The target is the proteasome-associated protein ECM29-like protein from Ceratocystis fimbriata CBS 114723.

Target sequence: MTEASSTSTEARELELVSKVEFAILNVATDEEKLQPLLTKYLTAFILKATSENVSVRVHVIQFTYKLQTFIKPPTIVLLVASLLDQLVKAESAVLKQLDVLFIRHSLPRLLPEQRHDLFPTLLVSMA

Starting antibody Fv, with each chain numbered sequentially: VH: EVQLVESGGGLVQPGGSLRLSCAASGYTFSKYYMHWVRQAPGKGLEWVGYNNLLRGSINYNEKFKGRFTISSDKSKNTAYLQMNSLRAEDTAVYYCSRENYGFALDYWGQGTLVTVSS VL: DIQMTQSPSSLSASVGDRVTITCRASQAISYFLAWYQQKPGKAPKLLIYSADDLQTGVPSRFSGSGSGTDFTLTISSLQPEDFATYYCQEFYYMSGTFGQGTKVEIK

Computed backbone of the complex, before any changes:
Amino acid sequence: MTEASSTSTEARELELVSKVEFAILNVATDEEKLQPLLTKYLTAFILKATSENVSVRVHVIQFTYKLQTFIKPPTIVLLVASLLDQLVKAESAVLKQLDVLFIRHSLPRLLPEQRHDLFPTLLVSMA
Amino acid sequence: EVQLVESGGGLVQPGGSLRLSCAASGYTFSKYYMHWVRQAPGKGLEWVGYNNLLRGSINYNEKFKGRFTISSDKSKNTAYLQMNSLRAEDTAVYYCSRENYGFALDYWGQGTLVTVSS
Amino acid sequence: DIQMTQSPSSLSASVGDRVTITCRASQAISYFLAWYQQKPGKAPKLLIYSADDLQTGVPSRFSGSGSGTDFTLTISSLQPEDFATYYCQEFYYMSGTFGQGTKVEIK
């Protein structure tokens, strides 16, 4: 199958998500470098699970399940506010599931006050 | 220490061809993207394309598709830019530059001048 | 395609001044933005990556801010060696579009 001349949006999206994946893998054991990448790029990366391109969606979903194996150390803190804002706005069930997945990884690391402030929104978004 | 050295620039007539080389050292060549960027005299920077040396994909600025070919020789740690059907507006300094995992061009060569003139 | 618009195209400032340069993307690009400095006759030099991360060896008077569509490079106290042209570059579309540049002239 020959690619169309109007630009390969799928190819560009796949290259972008692949580059983020590779960056994360390259620093997976270096928490000082991993933390900034996740802080800036995780929410946008998992949003690509809503891409019009099947290959992009599959790539993102497969990697996010692999990514969970790297986020076990207590020093990695995900941006719960960013993930929650995306969850509230999400129309895709898969995107909601991924947002909730990474919010769950972050909850034990939050101060009790932060958890209390978030629970009402989480309950409404999950209904 | 990361070093990038371009070579192969010079004077060429319109319609001619030229191949630029970028010799890389001081890092694992096959793990990074290599970009080509050009700058016409007195003008701004213009992206030409990249080679993802890890996965083998190559992507071009649409302006140059069909005339310019990016390639590499991993055994020589060298990237190439083959330029065909050259025009006067292709006159520029051509840079190679490495992209790191911070999504930026962190090391640049000194550039090589290509002049397309009768 | 993503278009990157820098402003101003040029400016003059005195040593010690705070200088601000802006870059606007035609669509949201998250944090996929870098800033470069280029002096006459030299290759560009990376200043800021990922919108606000300072490259190793770059003086702390340089800082970046922004995400999405609006980005800013700030020089907190301009020095004589900061005379240069500054470029932003997007990295979101994997095309690497540069802004048109901002020339900083020191009075």
């Amino acid at each position: 199958m020959t690619e169309a001349s109007s630009t390969s949006t799928e190819a560009r999206e796949l290259e972008l998500v692949s580059k983020v994946e590779f960056a994360i893998l390259n620093v997976a054991t270096d928490e000082e470098k991993l933390q900034p990448l996740l802080t800036k790029y995780l929410t946008a990366f998992i949003l690509k699970a809503t891409s019009e391109n099947v290959s992009v969606r599959v790539h993102v979903i497969q990697f996010t399940y692999k990514l969970q194996t790297f986020i076990k150390p207590p020093t990695i803190v995900l941006l719960v506010a960013s993930l929650l804002d995306q969850l509230v706005k999400a129309e895709s069930a898969v995107l909601k599931q991924l947002d909730v997945l990474f919010i769950r990884h972050s909850l034990p690391r939050l101060l009790p006050e932060q958890r209390h402030d978030l629970f009402p929104t989480l309950l409404v978004s999950m209904a | 220490e990361v070093q990038l050295v371009e070579s192969g620039g010079g004077l060429v007539q319109p319609g001619g061809s030229l191949r630029l080389s970028c010799a890389a050292s001081g890092y694992t060549f096959s793990k990074y993207y290599m970009h080509w960027v050009r700058q016409a005299p007195g003008k701004g920077l213009e992206w030409v394309g990249y080679n993802n040396l890890l996965r083998g994909s190559i992507n071009y600025n649409e302006k140059f598709k069909g005339r310019f070919t990016i390639s590499s020789d991993k055994s020589k740690n060298t990237a190439y830019l083959q330029m065909n059907s050259l025009r006067a507006e292709d006159t520029a300094v051509y840079y190679c530059s490495r992209e790191n995992y911070g999504f930026a061009l962190d090391y640049w060569g000194q550039g090589t001048l290509v002049t397309v003139s009768s | 395609d993503i278009q990157m618009t820098q402003s101003p195209s040029s400016l003059s400032a005195s040593v010690g001044d705070r200088v601000t340069i802006t870059c606007r993307a035609s669509q949201a690009i998250s944090y996929f933005l870098a800033w470069y400095q280029q002096k006459p006759g030299k290759a560009p030099k990376l200043l800021i990556y990922s919108a606000d991360d300072l490259q190793t060896g770059v003086p702390s008077r340089f800082s970046g801010s922004g995400s999405g569509t609006d980005f800013t490079l700030t020089i907190s106290s301009l020095q004589p060696e900061d005379f240069a042209t500054y470029y932003c570059q997007e990295f979101y579309y994997m095309s690497g579009t540069f802004g048109q540049g901002t020339k900083v002239e020191i009075k």

All structures and effects on binding described here are computed predictions, and none has been measured.

## Mutant 1: light 32 and 91

Light F32P + F91Y is predicted to be strongly deleterious, and the starting design is retained. Light F32 in CDR-L1 rests against target L16, V20 and Y41, while light F91 in CDR-L3 only grazes target K19. The mutant cannot be placed reliably on the target. Proline removes an aromatic ring and constrains the backbone, a plausible cause, although the two mutations are not tested separately.

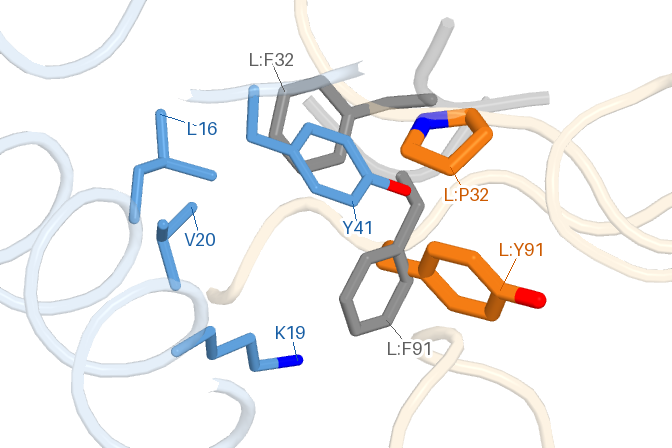
Light F32P + F91Y near target L16, K19, V20 and Y41, with old side chains in gray, new ones in orange and target residues in blue. The close-ups each come from a single predicted structure, whose polar contacts are dashed; some don't hold up in repeat predictions, and the text doesn't count them.

## Mutant 2: light 31

Light Y31H leaves predicted binding unchanged and is not adopted. Like tyrosine, histidine lies against target K40 and Y41 and makes a backbone hydrogen bond with Y41. The tyrosine hydroxyl therefore seems dispensable.

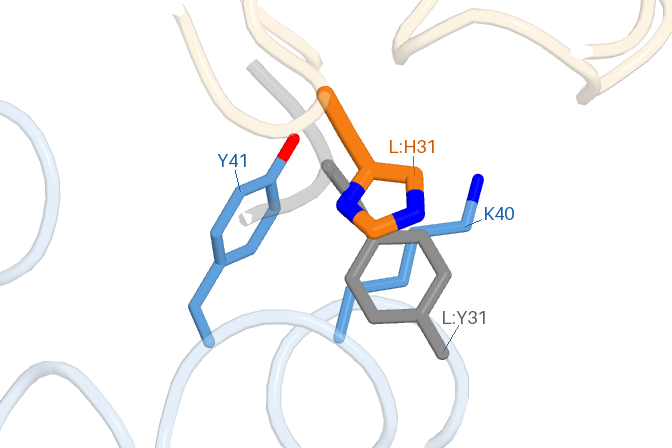
Light Y31H beside target K40 and Y41.

## Mutant 3: heavy 52 and light 94

With heavy N52Y + light M94I, predicted affinity falls, so the starting design stands. Heavy N52 in CDR-H2 brushes target E15, and light M94 in CDR-L3 leans on the same residue. The mutant's binding mode is uncertain, and contacts cannot show whether the added ring or the branched isoleucine is responsible.

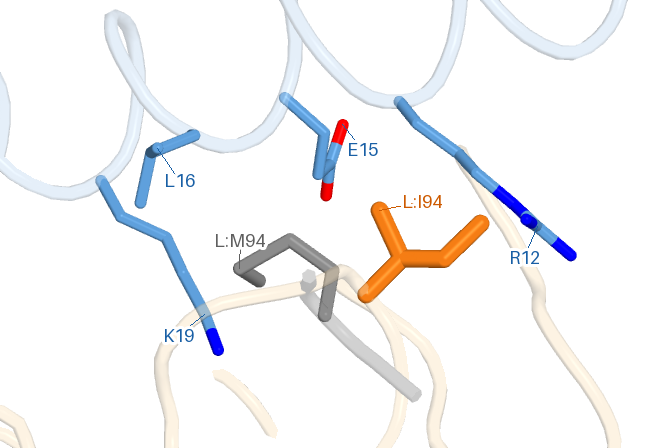
Light M94I with target R12, E15, L16 and K19.

## Mutant 4: heavy 54 and light 91

Heavy L54F + light F91M is predicted to be beneficial and becomes the best design so far. Heavy F54 preserves the leucine's contact with target F22, now between aromatic rings. Light M91 makes a backbone hydrogen bond with target K19, which phenylalanine hardly reached. Elsewhere, heavy F103 gains contact with target L37, and light F32 with target K19. The interface may be seating more closely, but neither mutation can be credited alone.

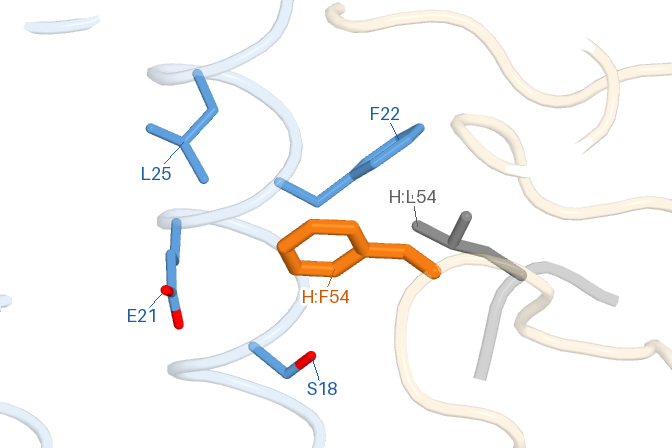
Heavy L54F with target S18, E21, F22 and L25.

## Mutant 5: heavy 101 and light 50

Heavy Y101A + light S50M sharply reduces predicted binding and is discarded. Heavy Y101 in CDR-H3 covers target A23, V27 and K33. Light S50 in CDR-L2 sits against target K40, with a backbone hydrogen bond to it and a hydrogen bond to target Y41. No dependable complex emerges for the mutant. Alanine may leave the first patch uncovered, methionine may crowd the second, or both.

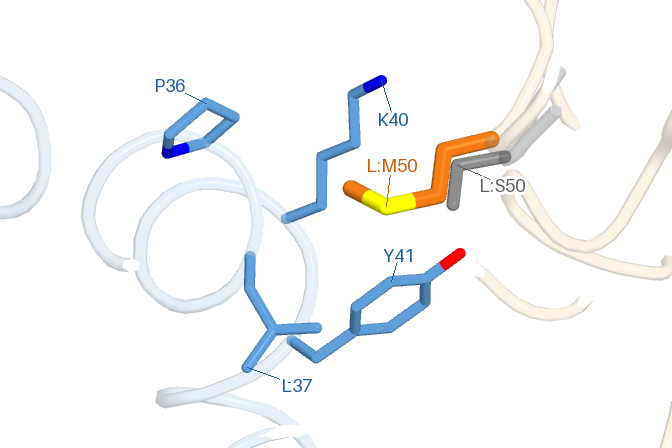
Light S50M with target P36, L37, K40 and Y41.

## Mutant 6: heavy 50 and 101

Heavy Y50M + Y101R is computed to be unfavorable relative to the best design so far and is set aside. Heavy M50 still touches target E15 but cannot supply the tyrosine's hydrogen bond. Heavy R101 keeps target A23 and trades V27 and K33 for F22 and a hydrogen bond to N26, while light F32 loses target K19. The new bond apparently does not make up for these losses.

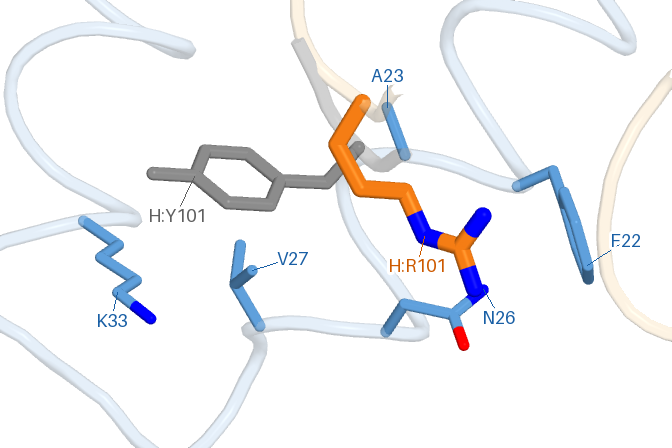
Heavy Y101R with target F22, A23, N26, V27 and K33.

## Mutant 7: heavy 31

Heavy K31N is predicted to be neutral and is not carried forward. The lysine in CDR-H1 only skims target F22, and asparagine makes similarly marginal contact with target F22 and N26. This position appears too peripheral for the exchange to matter.

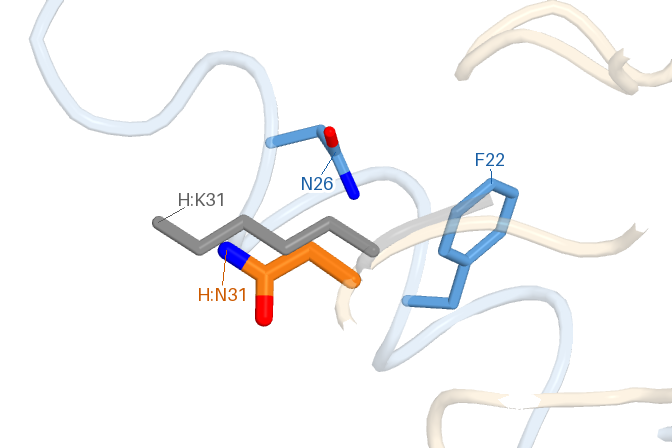
Heavy K31N near target F22 and N26.

## Mutant 8: heavy 100

Predicted affinity falls steeply with heavy N100L, which is rejected. Neither residue at this CDR-H3 position contacts the target consistently. Light F32 and Y92 lose target K19 and L16, respectively, while heavy Y101 gains a hydrogen bond to target K33 and light Y93 a backbone hydrogen bond to target K19. The effect seems indirect: asparagine may support a loop shape that positions both chains.

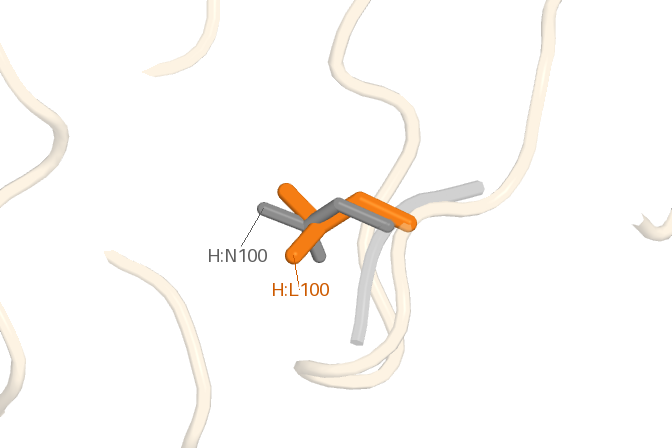
Heavy N100L, with no target residue close enough to be drawn.

## Mutant 9: light 31 and 93

Light Y31K + Y93S has essentially no effect on predicted binding, and the best design so far remains. Light K31 reproduces the tyrosine's contacts with target K40 and Y41, suggesting that no ring is needed there. Light S93 in CDR-L3 stays against target R12 and L16 and adds backbone-mediated hydrogen bonding with R12. Heavy Y101 shifts from target K33 toward F22 and N26. These changes bring no computed net gain.

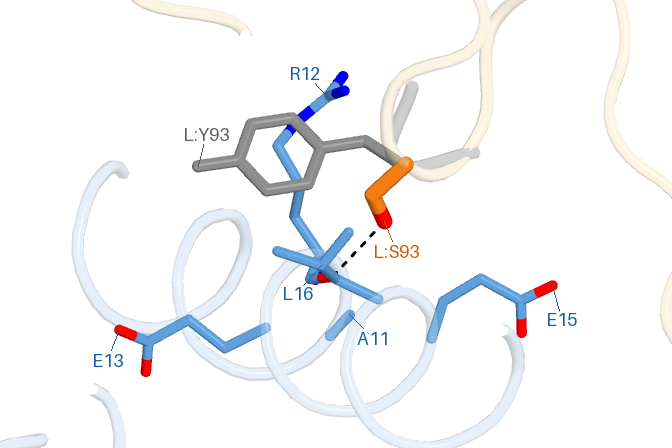
Light Y93S with target A11, R12, E13, E15 and L16.

## Mutant 10: light 50 and 93

Light S50A + Y93S is computed to be neutral, and neither mutation is kept. Light S93 again adds hydrogen bonding with target R12. Light A50 retains the contact and backbone hydrogen bond with target K40 but gives up the bond to target Y41. Unless S93 compensates for that loss, small size may matter more than the hydroxyl at light 50.

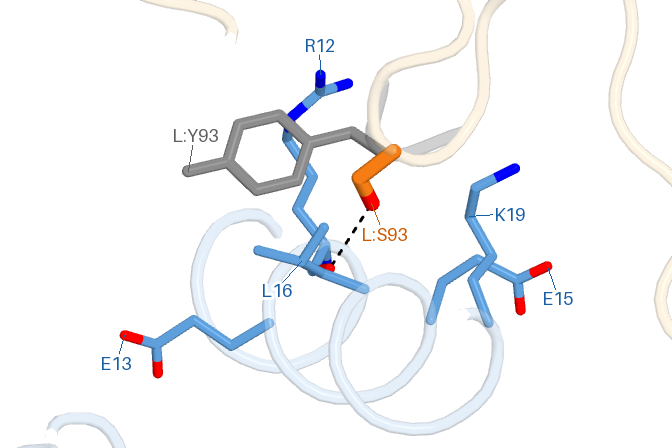
Light Y93S with target R12, E13, E15, L16 and K19.

## Mutant 11: heavy 55 and 59

For heavy R55K + N59Y, predicted binding is unchanged, so the pair is not adopted. In CDR-H2, heavy K55 keeps the arginine's hydrogen bond to target S18 but no longer lies against it. Heavy Y59 rests on target E15, which asparagine scarcely reached, and heavy Y101 loses target A23. Gains and losses may roughly cancel.

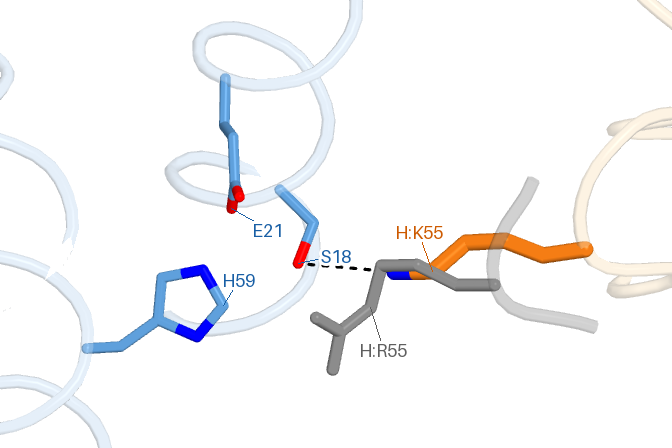
Heavy R55K with target S18, E21 and H59.

## Mutant 12: heavy 31 and 103

Heavy K31R + F103R is computed to be highly unfavorable and is dropped. Heavy K31 is peripheral, whereas heavy F103 in CDR-H3 nestles among target K19, V20, A23, L37 and Y41. The mutant's placement is unreliable. F103R is the likelier cause, since it would put a positive charge into a largely hydrophobic site beside a lysine, although it is not tested alone.

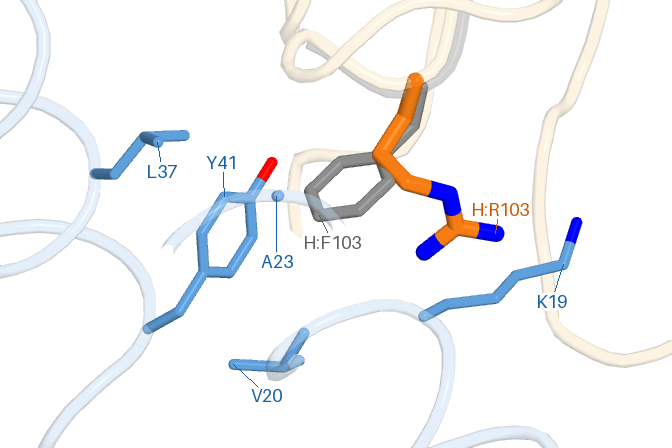
Heavy F103R with target K19, V20, A23, L37 and Y41.

## Mutant 13: heavy 52 and light 93

Predicted affinity rises with heavy N52F + light Y93D, and this mutant becomes the best design so far. Where asparagine only brushed target E15, heavy F52 lies against target S18, K19 and F22. Light D93 maintains contact with target R12 and L16 and adds a salt bridge to R12. Heavy R55 reaches target L14, although its hydrogen bond to target S18 disappears, as does that of heavy Y33 to target E15. Added nonpolar contact and charge pairing are both plausible contributors.

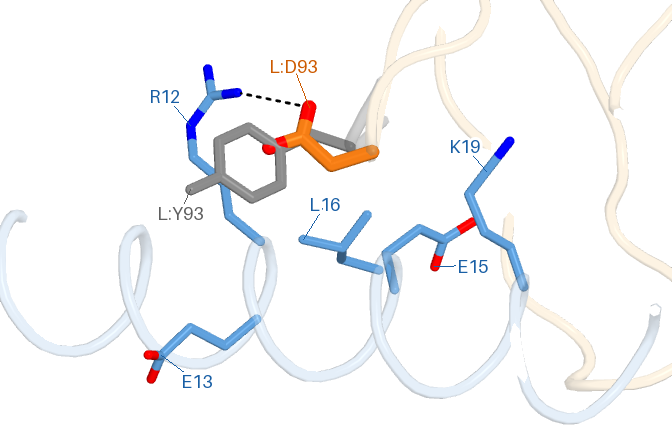
Light Y93D with target R12, E13, E15, L16 and K19.

## Mutant 14: heavy 52 and light 50

Heavy F52W + light S50A is predicted to be deleterious and is not retained. Heavy W52 adds target E15 to the phenylalanine's contacts, and heavy Y33 regains its hydrogen bond to E15. However, heavy Y50, heavy R55 and light D93 lose close contact with target E15, L14 and L16, respectively. Light A50 keeps only its backbone hydrogen bond with target K40. Because S50A was tolerated in mutant 10, the bulkier tryptophan is the stronger suspect, though the background differs.

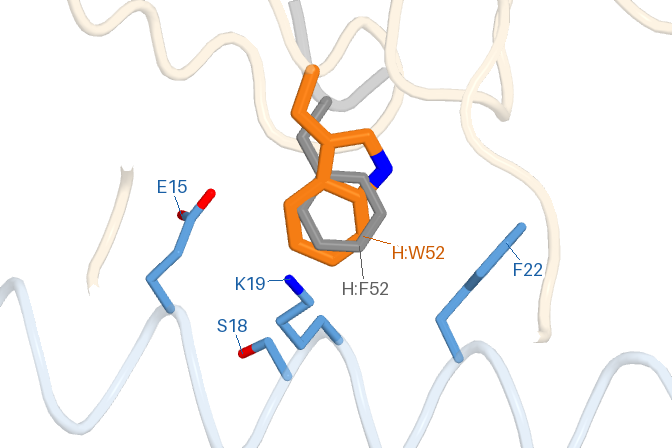
Heavy F52W with target E15, S18, K19 and F22.

## Mutant 15: heavy 101

Heavy Y101H improves predicted binding and is carried forward. Histidine keeps the tyrosine's contacts with target A23, N26 and V27 and exchanges K33 for F22, while heavy Y32 loses a hydrogen bond to target N26. The compact, polar ring may fit this mixed surface better, although the contacts alone do not establish why.

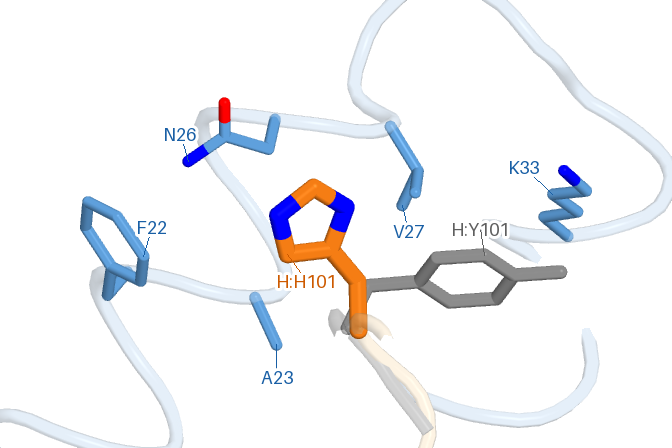
Heavy Y101H with target F22, A23, N26, V27 and K33.

## The final design and the target's preferences

Mutant 15 is the best design overall, combining heavy N52F + L54F + Y101H with light F91M + Y93D. Its predicted binding is far better than that of the starting design, and its interface is modelled with confidence.

Final sequence: VH: EVQLVESGGGLVQPGGSLRLSCAASGYTFSKYYMHWVRQAPGKGLEWVGYNFLFRGSINYNEKFKGRFTISSDKSKNTAYLQMNSLRAEDTAVYYCSRENHGFALDYWGQGTLVTVSS VL: DIQMTQSPSSLSASVGDRVTITCRASQAISYFLAWYQQKPGKAPKLLIYSADDLQTGVPSRFSGSGSGTDFTLTISSLQPEDFATYYCQEMYDMSGTFGQGTKVEIK

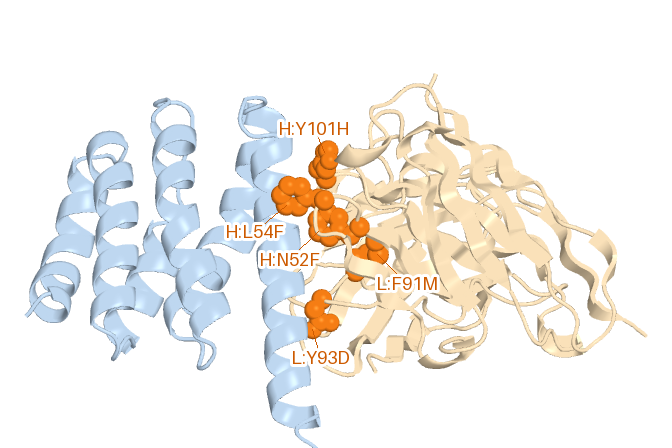
The final complex, with the target in pale blue, the binder in pale orange and side chains that differ from the start as orange spheres.

The predictions favor rings against the nonpolar faces of the target's helices. Heavy F103 and light F32 cover the patch around target V20 and Y41, while heavy F52, F54 and H101 gather around target F22. Of the adopted mutations, only heavy Y101H is predicted to be beneficial in isolation.

The target's charged residues find complementary partners in the final model: R12 pairs with light D93, K19 with heavy E99, and K40 with light D52 and D53. Target E15 forms a salt bridge with heavy R55 and hydrogen bonds with heavy Y50, S57 and N59. Light M91 contributes a backbone hydrogen bond with target K19, and light Y92 and M94 lie against the same helix. Position 31 in either chain appears permissive.

The predictions favor keeping heavy N100, despite its lack of steady target contact, and a small residue at light 50. On the less direct evidence of paired mutations, they argue against proline at light 32, methionine at heavy 50, tyrosine or tryptophan at heavy 52, alanine or arginine at heavy 101, and a positive charge at heavy 103.